User: The target is a STAS domain-containing protein from Seleniivibrio: MEVKELKNKIKVTFPAESEIFMAEEFLSLFGEISFGGKELEADFSKVTSMDTVFLQIALSLFKTARAEGSKITLKSCEQLDKLTDIYGLPIQDAVGGN

The starting minibinder is: SEFEKYKSVSEIFSKRYEKLGLDDLADIYKEALKEVKGMSDEEATKVLQEAFIKVSKILLKKLAQ

Here is the predicted structure of the unmutated complex.
Amino acid sequence: MEVKELKNKIKVTFPAESEIFMAEEFLSLFGEISFGGKELEADFSKVTSMDTVFLQIALSLFKTARAEGSKITLKSCEQLDKLTDIYGLPIQDAVGGN
Amino acid sequence: SEFEKYKSVSEIFSKRYEKLGLDDLADIYKEALKEVKGMSDEEATKVLQEAFIKVSKILLKKLAQ
Repeated sequence: MEVKELKNKIKVTFPAESEIFMAEEFLSLFGEISFGGKELEADFSKVTSMDTVFLQIALSLFKTARAEGSKITLKSCEQLDKLTDIYGLPIQDAVGGN
Repeated sequence: SEFEKYKSVSEIFSKRYEKLGLDDLADIYKEALKEVKGMSDEEATKVLQEAFIKVSKILLKKLAQ
């Protein structure tokens, strides 16, 4: 899992196994991010497995970024789309995507 | 252990949602953490997993507005 802070963007790349055993490390890095209105690029393209804990981590990230005025760019994956489909809401609606 | 991971992450999210002013979400974790006292690790893990599902559904709706 990687967090890269660029001049105008913060890129978050989710790990292939986005599951609870990685959650505490991700949440620790999360607490250090200040979006400050920078674009959040959330990249799930490497994800091959995802549990509900990491879905909540992702949703919490989007909530924090939006509260700080950030635009969200999502690079989704089947696992994320499948989880949000089960809950009846497309992930694109949750991120306010254009 | 799997239970200890779920317990630790539940405590982190409860505090995070309190700081964000999302007390309804924080309370779901607090109640689950209280309920699992005295349960076996397997039963307690299932209760915490259900709390994560419930919170995720609520948060997804809040994001969709």

Where do they meet?

Expert: The binder's first and third helices lie against a mostly helical target surface, including I20, L27, V53, Q56, L59, K63 and Y87. All structures and binding changes here are computed by a model, not measured.

User: Binder Y29 hydrogen-bonds to target Q56, and binder L63 touches target L59, F62, K63, R66 and A94. Are Y to E at position 29 and L to V at position 63 harmful or helpful?

Expert: Harmful, by prediction. E29 hardly reaches Q56, and V63 loses A94. Either shorter side chain could be responsible.

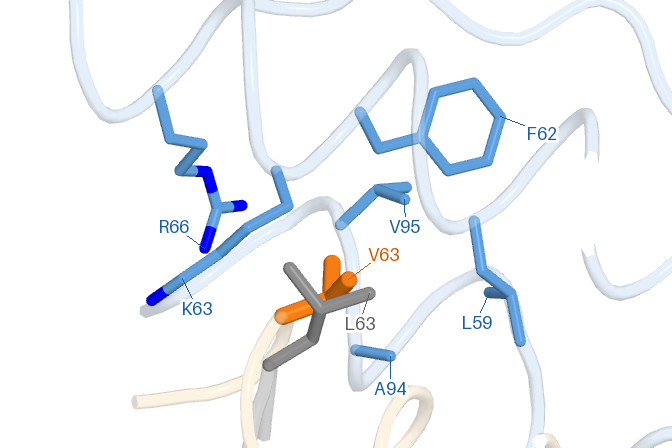
L to V at position 63 near target L59, F62, K63 and A94, with the old side chain gray, the new orange and target residues blue. Dashes in these pictures mark polar contacts in a single prediction; some don't hold up in repeat predictions, and the text doesn't count them.

User: Binder Y6 rests against target I20 and V53. Would Y to R at position 6 strengthen the grip?

Expert: No, the predicted grip weakens. R6 keeps I20 but loses V53, probably because a flexible, charged chain covers this nonpolar patch less well than a ring.

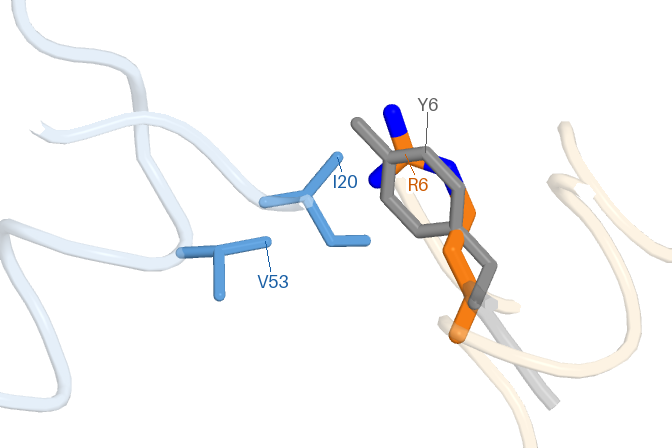
Y to R at position 6, beside target I20 and V53.

User: Binder F52 touches target V53 and Q56, and L63 has its original contacts. I'm curious whether F to L at position 52 with L to F at position 63 binds more firmly than the parent sequence.

Expert: No, less firmly in the model. L52 adds target T52, but backbone hydrogen bonds to target Q56 and R66 disappear. The swapped shapes may seat the helix less well.

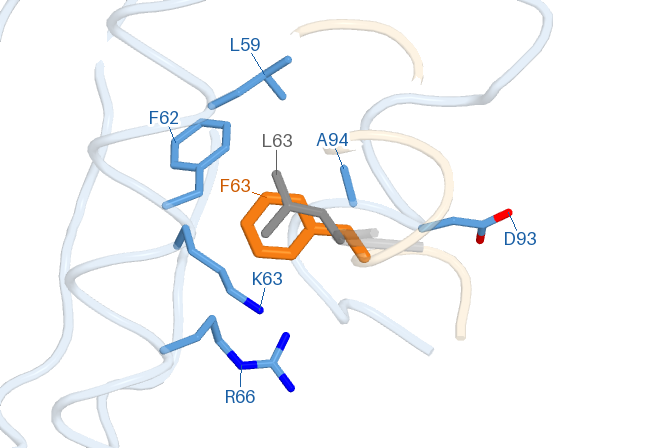
L to F at position 63, near target L59, F62, K63 and A94.

User: Binder S8 hydrogen-bonds to target E24, while binder L20 has no lasting contact. Do S to T at position 8 and L to E at position 20 strengthen binding?

Expert: Yes, predicted binding is much stronger, and this variant becomes the parent sequence. T8 leans against E24, and E20 forms a salt bridge with target K63. That charge pairing is a plausible cause, though neither edit is tested alone.

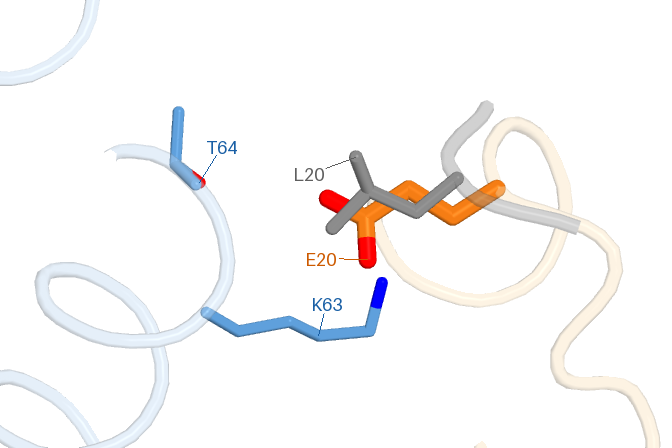
L to E at position 20, beside target K63 and T64.

User: Binder V55 touches target Q56, and binder A64 touches target D93. Are V to Y at position 55 and A to H at position 64 harmful or helpful?

Expert: Very harmful, the model predicts. Y55 only grazes Q56, while H64 adds target L89 and A94. Either ring may be too bulky, despite the added contacts.

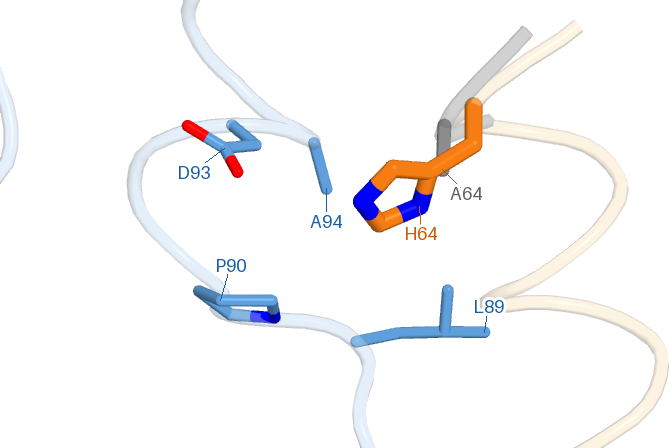
A to H at position 64, near target L89, D93 and A94.

User: Binder R16 touches target F30 and hydrogen-bonds to S60 and T64; binder K61 touches target L89. Would R to Q at position 16 and K to Q at position 61 strengthen the grip?

Expert: No, the computed grip weakens. Both glutamines make only faint contact. Losing arginine's reach and hydrogen bonds is a likely contributor.

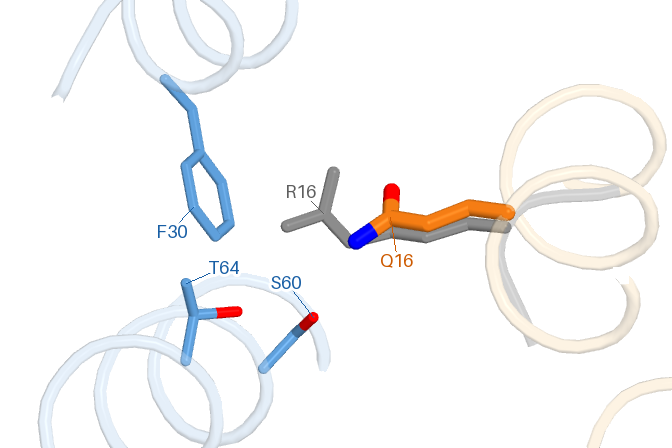
R to Q at position 16, near target F30, S60 and T64.

User: Binder Y17 lies against target Q56, and A64 against target D93. Do Y to I at position 17 and A to P at position 64 leave the target bound more firmly?

Expert: No, far less firmly by prediction, and the model cannot place the binder reliably. Proline may disrupt the helix end, or losing tyrosine may uncover Q56, but there are no dependable contacts to check.

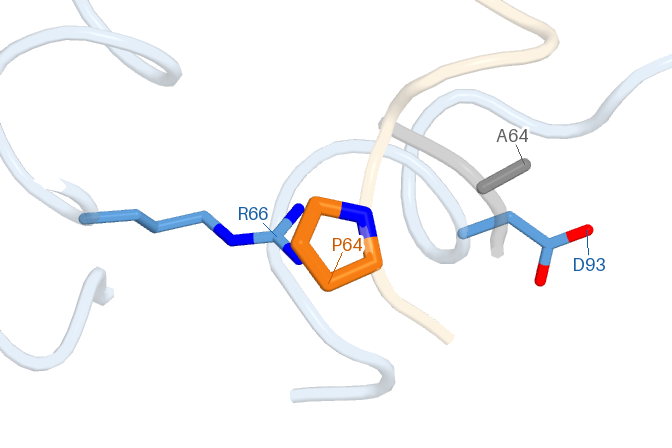
A to P at position 64, overlaid on the parent sequence's pose near target R66 and D93.

User: Binder L22 touches target K63, and binder I53 touches target T52 and Y87. Do L to D at position 22 and I to K at position 53 strengthen binding?

Expert: Yes, predicted binding strengthens, and both edits enter the parent sequence. D22 joins E20 in pairing with K63, while K53 keeps T52 and gains a backbone hydrogen bond with Y87. Either could help.

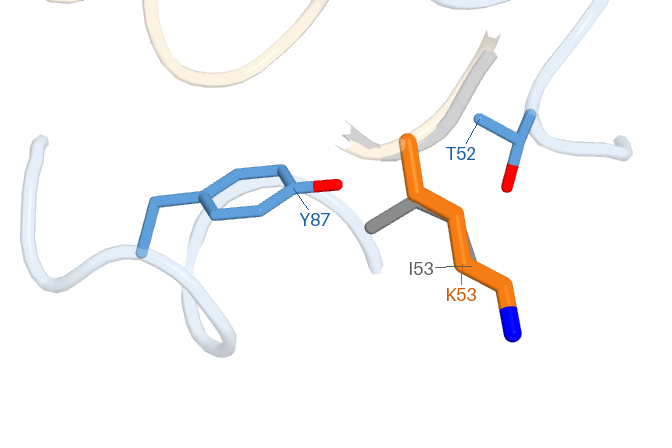
I to K at position 53, beside target T52 and Y87.

User: Binder K5 touches target I20 and F21; binder L60 nestles among target L59, T84, Y87 and L89. Are K to R at position 5 and L to R at position 60 harmful or helpful?

Expert: Very harmful in the model. R5 keeps its partners, but R60 loses T84 and Y87. A charge in that largely nonpolar pocket is the likelier problem.

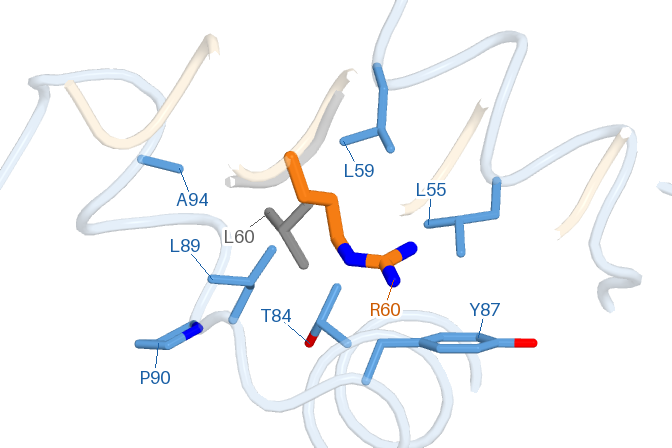
L to R at position 60, among target L59, T84, Y87 and L89.

User: Binder V55 now just brushes target Q56. Would V to S at position 55 strengthen the grip?

Expert: Yes, the predicted grip strengthens, so the parent sequence takes S55. It hydrogen-bonds to Q56, whose amide probably suits a small hydroxyl better than valine's methyl groups.

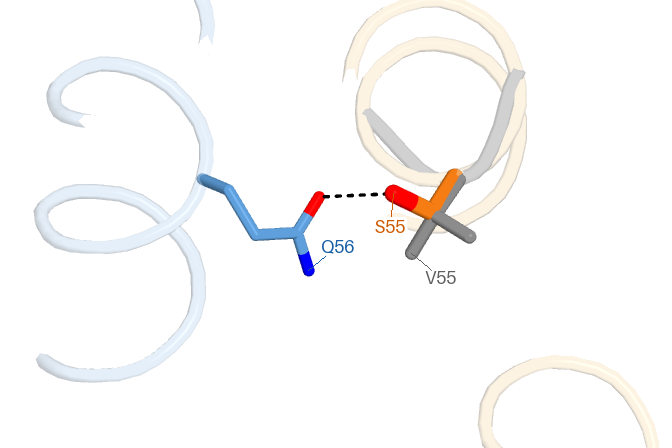
V to S at position 55, beside target Q56.

User: Binder K61 rests on target L89. I'm curious whether K to E at position 61 binds more firmly.

Expert: No, about as firmly by prediction, so K61 stays. E61 still touches L89, suggesting that this contact depends little on the sign of the charge.

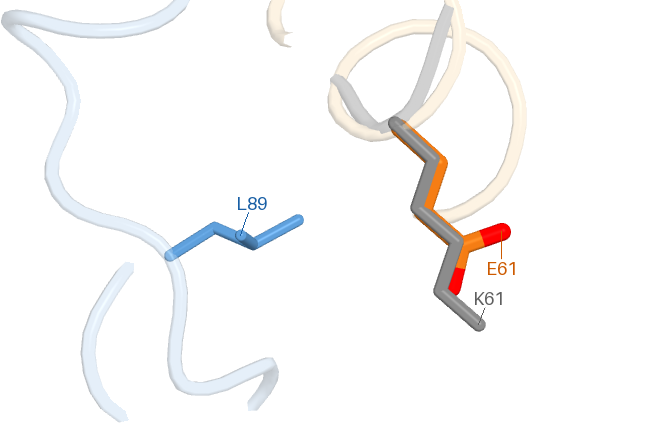
K to E at position 61, beside target L89.

User: Binder T8 touches target E24, and binder L63 meets target L59, K63, R66 and A94. Do T to H at position 8 and L to V at position 63 strengthen binding?

Expert: No, computed binding gets weaker. H8 hydrogen-bonds to E24, but V63 gains target F62 while losing L59 and A94. Valine may be too short, though it is again paired with another edit.

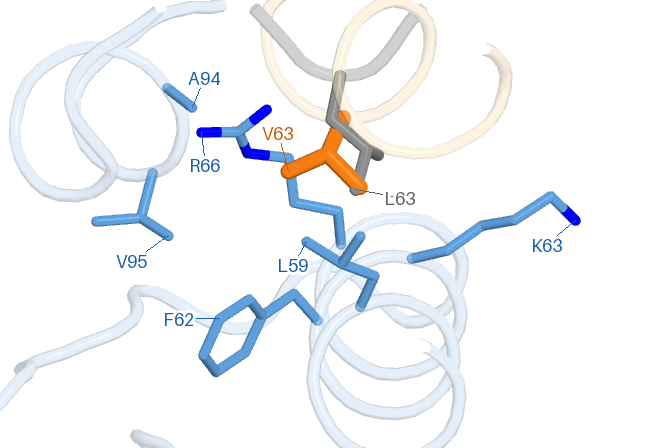
L to V at position 63, near target L59, F62, K63 and A94.

User: Binder E2 scarcely reaches target I20. Is E to I at position 2 harmful or helpful?

Expert: Neither; the prediction is roughly neutral, and E2 stays. I2 does settle against I20, but perhaps adds little where binder K5, Y6 and V9 already provide cover.

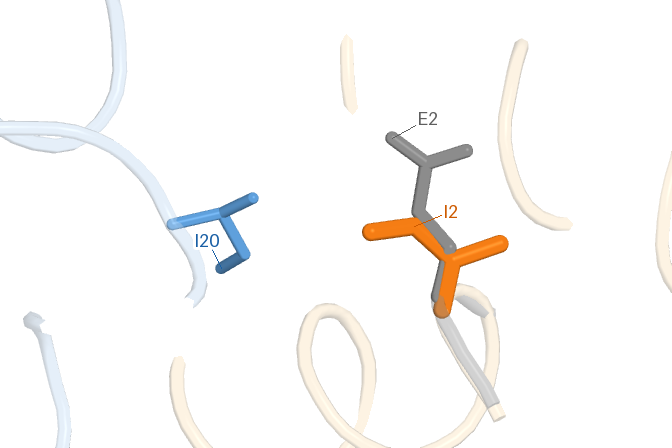
E to I at position 2, beside target I20.

User: Binder Y6 still covers target I20 and V53. Would Y to F at position 6 strengthen the grip?

Expert: No, predicted binding stays roughly where it is, and Y6 remains. F6 keeps both contacts. Together with the arginine result, this suggests the ring matters and the hydroxyl is dispensable.

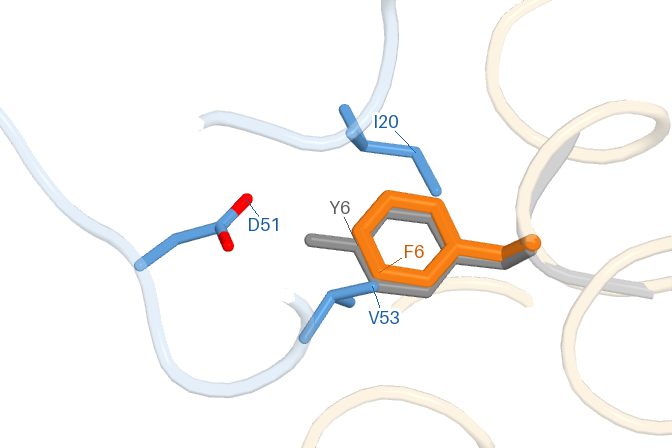
Y to F at position 6, near target I20, D51 and V53.

User: Binder Y17 and S56 both hydrogen-bond to target Q56, and S56 touches target L55. Do Y to H at position 17 and S to E at position 56 leave the target bound more firmly?

Expert: No, far less firmly in the model. H17 keeps its hydrogen bond but no longer lies against Q56, and E56 abandons Q56 for target T52 and Y87. Disturbing the network around Q56 probably explains the loss.

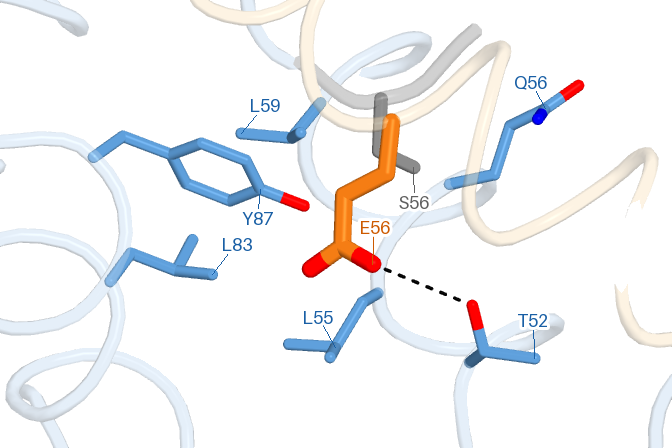
S to E at position 56, near target T52, L55, Q56 and Y87.

User: Binder F13 touches target L27, Q56, I57 and S60, and R16 meets target F30, S60 and T64. Do F to M at position 13 and R to F at position 16 strengthen binding?

Expert: No, predicted binding gets weaker. M13 retains only L27, and F16 touches F30 and S60 without hydrogen bonding. Both losses may contribute.

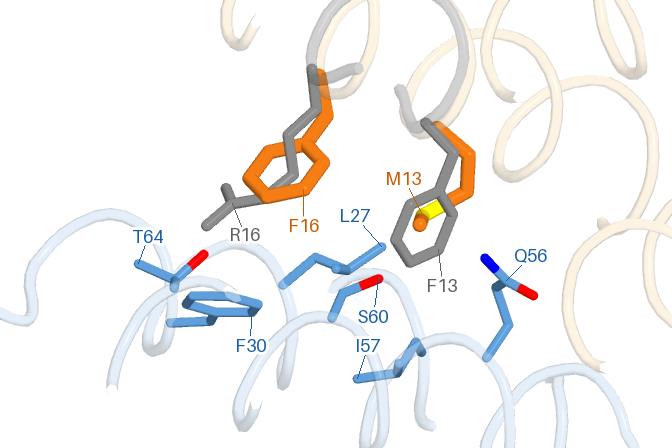
F to M at position 13 and R to F at position 16, near target L27, F30, Q56, I57, S60 and T64.

User: Which design comes out best?

Expert: The one carrying T8, E20, D22, K53 and S55, with a confidently modelled interface and far better predicted binding than the start: SEFEKYKTVSEIFSKRYEKEGDDDLADIYKEALKEVKGMSDEEATKVLQEAFKKSSKILLKKLAQ

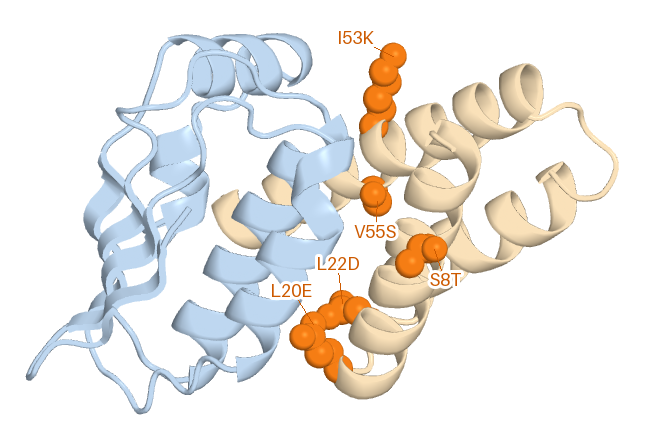
The final complex, with the target pale blue, the binder pale orange and side chains that differ from the start as orange spheres.

User: What does this target want from a binder?

Expert: The predictions favor acidic residues at binder positions 20 and 22 facing target K63, and hydrogen-bonding partners for target Q56: binder Y17, S55 and S56. They favor an aromatic ring at position 6 over target I20 and V53, F13 against target L27 and I57, and R16 reaching target S60 and T64. Leucines at binder positions 60 and 63 suit the nonpolar surface around target L59, while positions 2 and 61 appear more tolerant.

They argue against arginine at binder positions 6 and 60, bulk at 55, glutamate at 56, replacing Y17 or L63, and histidine or proline at 64. Apart from positions 2, 6, 55 and 61, the evidence comes from paired edits, so individual roles remain inferences.